The starting design is an 85-residue helical minibinder that lies across a mostly loop-built surface of its target, the NRDE protein from Haloquadratum walsbyi.

Target sequence: MILIDVCTLTFAWRLFTDVPLVVAANRDESYDRPSDPPSVMDDTHHPAVLAPQDRRAGGTWMGYNAAGRFVGLTNRWASVSSHANADDDTTDDERRSRGQLVVDLLTERGPTNPKTAVENAVDRYTYNGFNLLIADVGWSDDRNPMAIMFEWDGTLQTTQIDPGVHVIVNVGMDDTHMNPEDTDRDAAAVTAQTENARRIRNQLSEHAHTAVTAGEWRSQAADTLRDHEFGVCVHNESQSFGTVSGSLITLHTDQKGSYYYADGPPCTTMFEHIEATLQSENDSPTV

Starting design: SDKSDDELRADIEEIMRGLYDDARAVAAASGGRYDSDDLRAALDEIRAAADNSGMSLVDKIRLLRLVYFGLARLEYRLRREAENQ

The two are predicted to dock like this:
């Protein structure tokens, strides 16, 4: 009952003409759950992917691919007794990890349309609850820019994302959050996360009005997520959990992405540029 | 940011190209309600007014980014309307 998997995913969608997507995210996890920094996942059968790797489960929680698709996931604090028909310790062939879902979507295994892909996945497999962002920034002429939020707790809900600043946390997105009684956490934790998410969105929306560049907004988002007054850079030494990494991603109209990664709590860890490019000869995103 | 005036002027040109691209997208999504050439002419008039106003290069960028945001939201609404027919 000490497993805490708080993730905060903030993003700016279509606020900057040259950078349709800017992401700033913190990952909270057990200190005992190792992961690898972002690296290229390269295979001749799919678009190249840049993502960190969860060493225990073998999947990931966010990344982007050579077709201009971002995928990011947070755990959803849905009550197991209200919606779950999955058992995490089962050997059921239909069970699939949420980290593998992110990889499936980044490698575009199955339908290219994001809504169809997620619908097929939750129809085929059993997943624990999640909140999921898919954003295609339109790096090819036949793929229109789109961003969709998915919420899964035994029922799939979808929300098209309007241009603006958005914040996804475990209990929902923006102004739509779960009631504490519908979660598996105590009410104080749900209320605190909701209030923190609202304050973060307000601050980053103010910055969006004054930022000159996407890079400026990205830096301001990173500053917000590392600032303990916003409550999302977490340190729980007694339970051996907290914020273990930060990610900053930009996807540009000129088919370039960048990934800055803090391999540790962002309040005390420098973000470093990931020196990786998606392979051009394996970069055939339109098939 | 420590951008020079030349860098800021380059940023303005990049924003204008994005505005023109989005004007074409709005016209395409509108089913003929908006004409791409009319939208481009309106954007050119906004740019010219900003150039003549005495505002700083940074304030021009902020203004043009707000115009872009408005066009992006208009395109979003038009595409939603088309999907709901």

Every structure and outcome here reflects a prediction model's view of the interface, and none was measured in a lab.

Helix 3 of the binder makes most of the contacts. Its Arg65 hydrogen bonds to the target's backbone, while Phe69, Ala72, Arg73 and Tyr76 surround target Pro163. Binder Glu75 and, from helix 1, Asp22 form salt bridges with target Arg14. Each trial makes one or more swaps in the current lead, the best binder so far, and is judged against it.

Trial 1 makes the swap A72W, which is expected to hurt badly. The small alanine on helix 3 fits against target Pro163, and with tryptophan the binder cannot be placed reliably. There is probably no room for so large a ring.

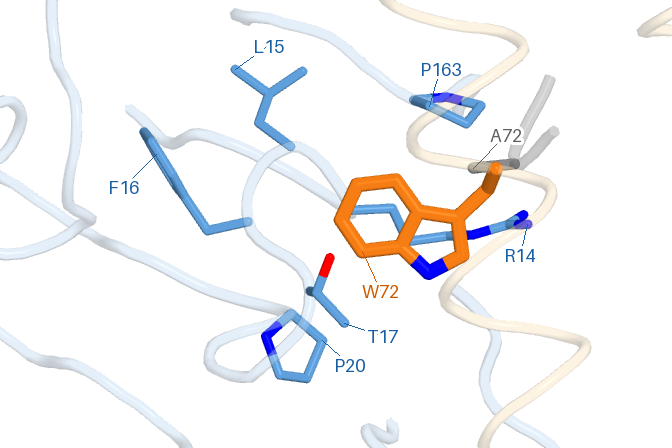
A72W near target Leu15, Thr17 and Pro163, with the old side chain gray, the new one orange and target residues blue. Throughout, dashed lines are the polar contacts of just the one model drawn; some don't hold up in repeat predictions, and the text doesn't count them.

In trial 2, F69D is strongly disfavored by the calculation. Phe69 covers target Leu15, Pro163 and Gly164, whereas the aspartate variant has no dependable pose. A short, charged side chain likely gives up nonpolar packing and is costly to pull out of water.

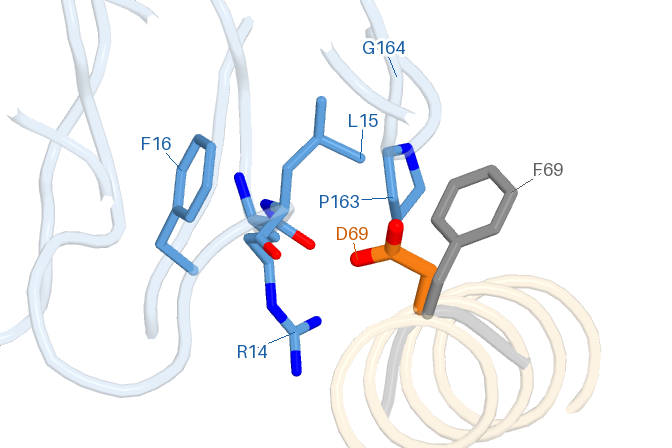
F69D, laid onto the earlier design's pose, near target Leu15, Pro163 and Gly164.

Trial 3 combines I61V, F69D, R73M and E83S, and is far inferior by the score. Besides Phe69, these helix 3 swaps replace residues that meet target Val212 (Ile61), Asp162 and Pro163 (Arg73), and Gln160 (Glu83). No trustworthy pose emerges. F69D was very damaging alone, so the other swaps cannot be judged.

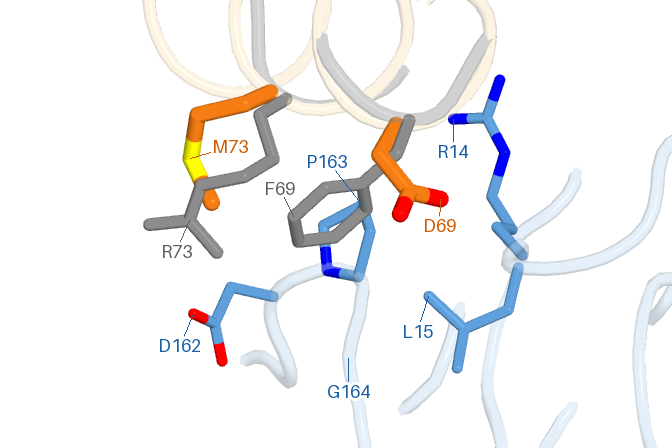
F69D and R73M, laid onto the earlier design's pose, near target Leu15, Asp162 and Pro163.

E75D, in trial 4, is predicted to be deleterious. Glu75 pairs with target Arg14, and the variant's placement is uncertain. Aspartate keeps the charge but is one carbon shorter, which suggests that this salt bridge depends on reach.

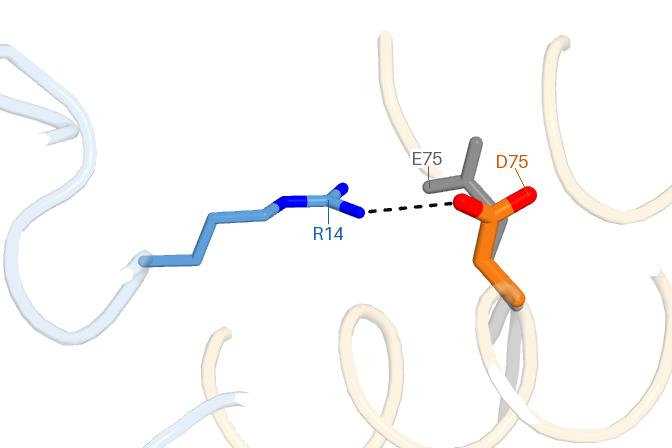
E75D beside target Arg14.

Trial 5 tries G18K on helix 1, and it is expected to help. Where glycine only grazed target Thr17, lysine rests against it, as binder Ile15 now does too. The added packing may outweigh the accompanying loss of the salt bridge from binder Asp22 to target Arg14. This variant becomes the current lead.

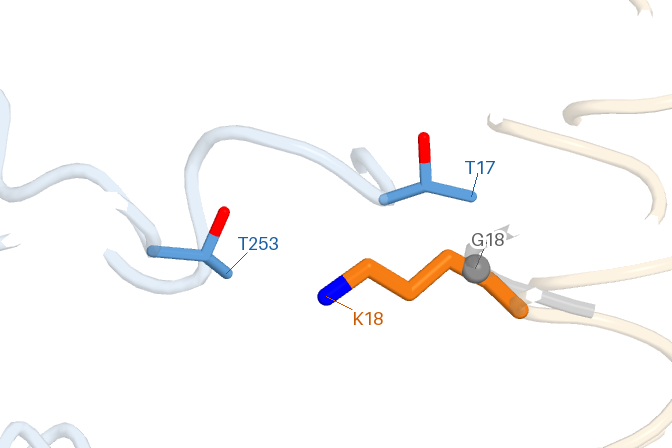
G18K near target Thr17 and Thr253.

Trial 6 pairs L66H with R80S and is disfavored by the calculation. On helix 3, Leu66 only skims target Ala208 and His209, while histidine lies against His209 and hydrogen bonds to its backbone. Serine gives up Arg80's faint contact with target Gln160. Neither swap is isolated, but extra contacts evidently do not guarantee a better design.

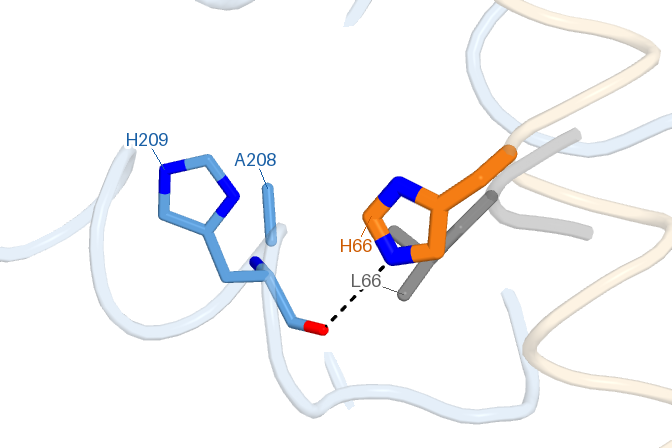
L66H beside target Ala208 and His209.

In trial 7, I15L, A72T, E75Y and E83D together are predicted to be highly deleterious. The original residues meet target Thr17, Pro163, Arg14 and, lightly, Gln160, respectively, and the variant has no reliable placement. Crowding at binder position 72 and loss of the Glu75 salt bridge would both fit earlier trials, though the blame cannot be divided.

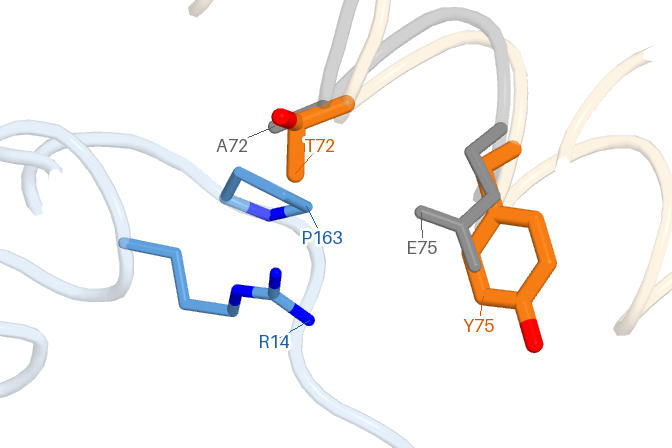
A72T and E75Y near target Arg14 and Pro163.

Trial 8 tests L66F, which is far inferior by the score. Leucine has only glancing contact with target Ala208 and His209, yet phenylalanine leaves the pose in doubt. A rigid aromatic ring may fit poorly here, a reading also consistent with the histidine variant.

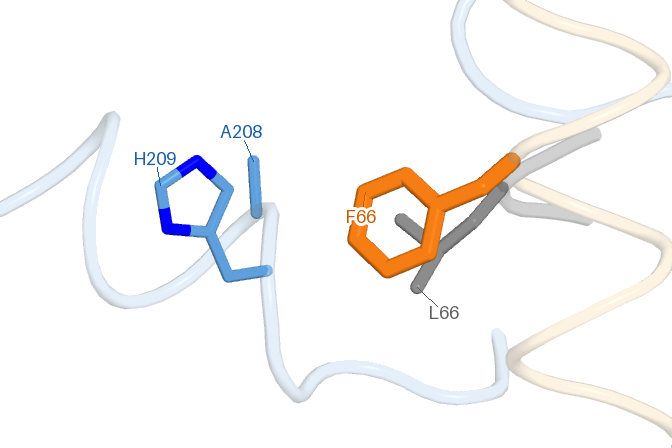
L66F beside target Ala208 and His209.

D11R, in trial 9, is predicted to be neutral. Asp11 on helix 1 has no lasting contact with the target, while arginine hydrogen bonds to target Thr17 and forms a salt bridge with target Asp18. Water competes for such partners at an interface's rim, which may limit the gain. The swap is not kept.

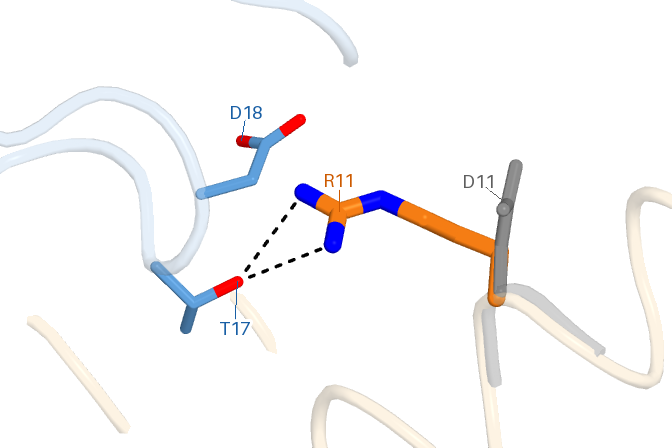
D11R near target Thr17 and Asp18.

Trial 10 makes R73Q, and the calculation favors it. In the current lead, Arg73 leans on target Pro163 but lacks its initial salt bridge with target Asp162. Glutamine merely brushes that proline, so the contacts do not explain the improvement. R73Q is carried forward.

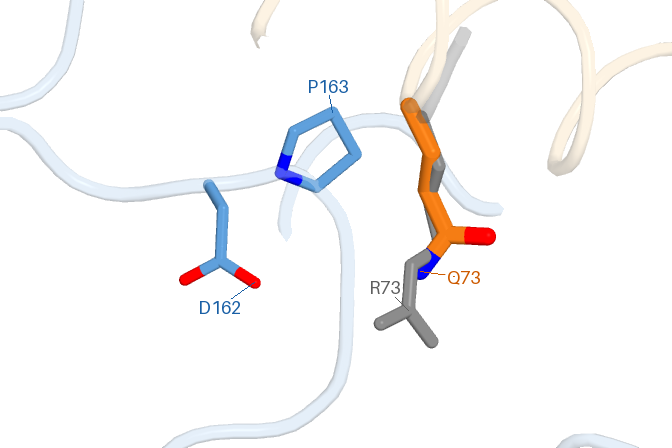
R73Q beside target Asp162 and Pro163.

In trial 11, R80Q is expected to make little difference. Either side chain only grazes target Gln160, suggesting that charge matters little at this spot on helix 3. The current lead stands.

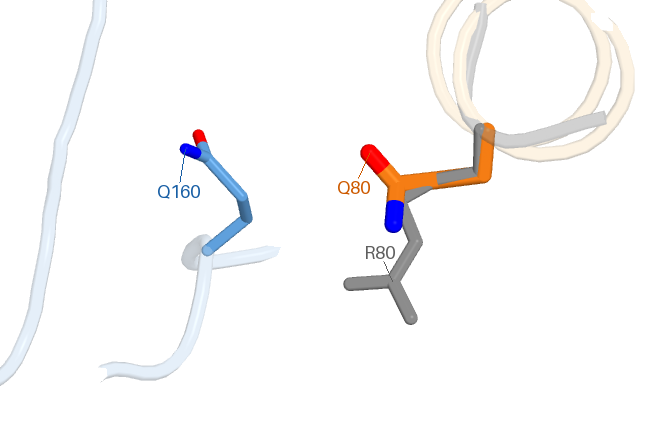
R80Q beside target Gln160.

Trial 12 brings together K3L, D11R, D22I and R80Q, and is superior by the score. Arg11 again forms a salt bridge with target Asp18, and Ile22 gains a light touch on target Arg14. Gln80 stays marginal, and binder position 3, in a loop, has no regular contact before or after. Binder Tyr68 loses packing against target Leu15 and Phe16. D11R and R80Q were each neutral alone, so the gain may come from the other swaps or from the combination. All four enter the current lead.

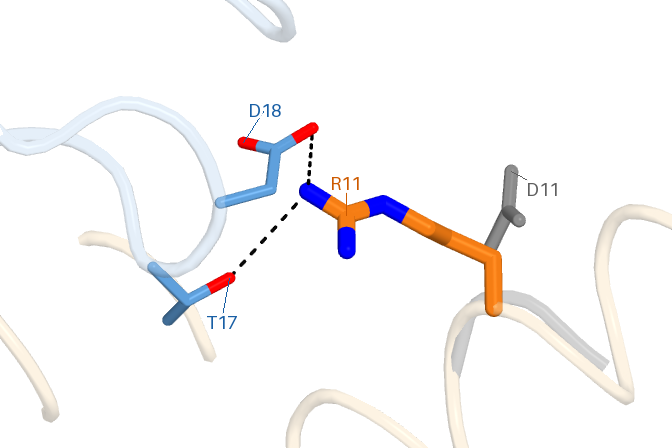
D11R near target Thr17 and Asp18.

R65T, in trial 13, is expected to hurt severely. From helix 3, Arg65 hydrogen bonds to the backbone of target Leu15, Ala208 and Ala211 and lies against Phe16, linking two separate stretches of the target chain. Threonine yields no credible pose, probably because it is too short and has too few hydrogen bond donors to span them.

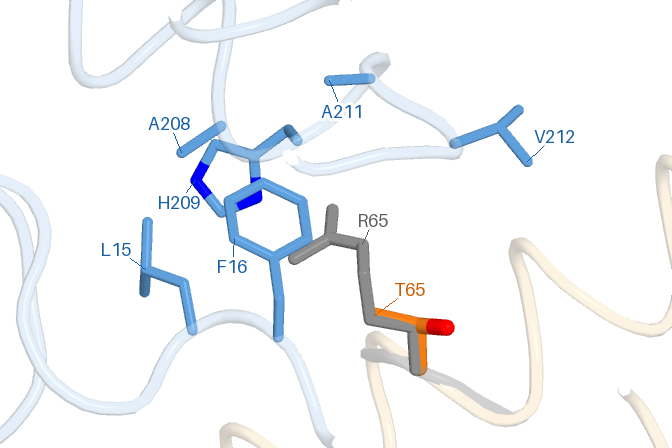
R65T, laid onto the earlier design's pose, near target Leu15, Phe16, Ala208 and Ala211.

Trial 14 couples F69M with Y76H and is inferior by the score. Met69 keeps target Leu15 and reaches His209, but lets go of Pro163 and Gly164. His76 hydrogen bonds to target Asp162, while losing the tyrosine's packing on target Ile161 and its bond to the Gln160 backbone. Binder Arg11 and Gln73 pick up contacts with target Thr213 and Pro163, respectively. Thinner nonpolar cover around the proline is a plausible cause, though the swaps are not separated.

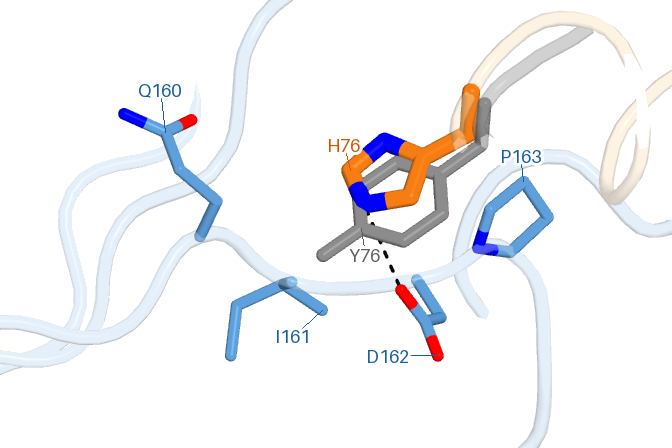
Y76H beside target Gln160, Ile161, Asp162 and Pro163.

In trial 15, K18G and Y34F are predicted to be beneficial. Restoring glycine loosens the contact with target Thr17, and binder Ile15 loses its own. Binder Glu14 now hydrogen bonds to that threonine and to the backbone of target Asp18, despite the nearby like charge, while binder Phe69 slips off target Gly164. Loop residue 34 of the binder makes no stable target contact in either form. Since lysine helped earlier, its value may depend on the surrounding sequence, or Y34F may act through the binder's fold. Both swaps are kept.

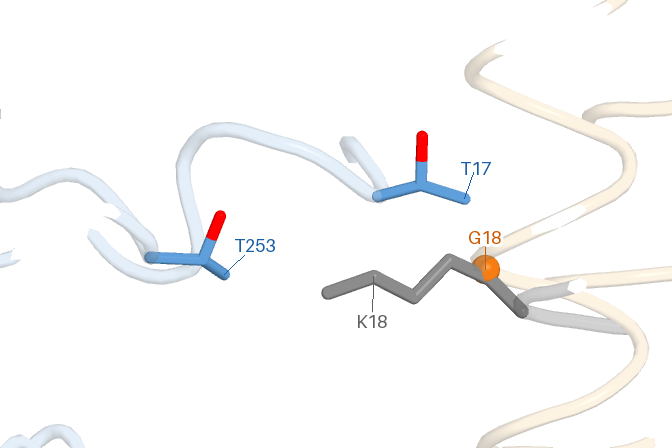
K18G near target Thr17 and Thr253.

Trial 16 tries Y76N, which comes out about level by the score. Tyrosine lies along target Gln160 through Pro163, whereas asparagine keeps the proline contact and hydrogen bonds to target Asp162. Binder Gln73 loses its own bonds to target Asp162 and Pro163. The new polar contact may offset these losses, and the current lead retains tyrosine.

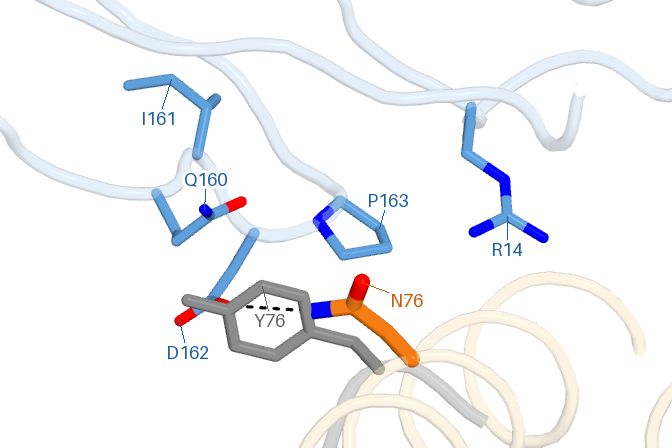
Y76N beside target Gln160, Ile161, Asp162 and Pro163.

The best design overall is the one from trial 15, far superior to the start by the score and with a confidently predicted interface. It carries K3L, D11R, D22I, Y34F, R73Q and R80Q, with position 18 back at glycine.

Final design: SDLSDDELRARIEEIMRGLYDIARAVAAASGGRFDSDDLRAALDEIRAAADNSGMSLVDKIRLLRLVYFGLAQLEYRLRQEAENQ

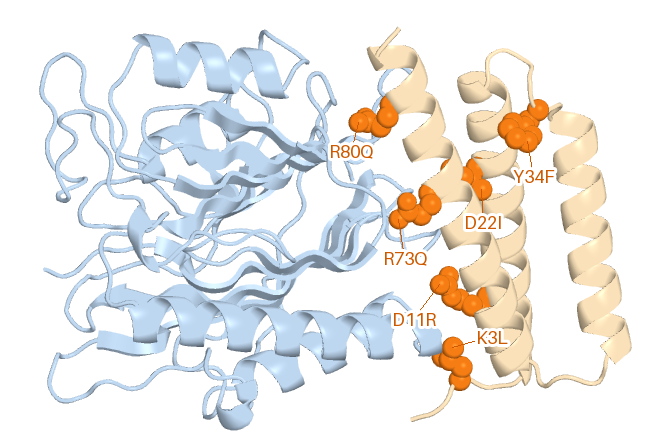
The whole final complex, with the target pale blue, the binder pale orange and side chains that differ from the start as orange spheres.

Against this target, the predictions favor a helix carrying a long hydrogen bond donor, arginine, at position 65 to bridge the target's backbone. They also favor phenylalanine at 69 against target Leu15 and Pro163, a small alanine at 72 beside that proline, and glutamate at 75 to reach target Arg14. Glutamine is preferred to arginine at binder position 73, and 76 accepts tyrosine or asparagine. Helix 1 offers room for adjustment near target Thr17 and Asp18, although gains there appear to depend on context. The calculations argue against bulky rings at binder positions 66 and 72, a negative charge at 69, and shorter side chains at 65 and 75.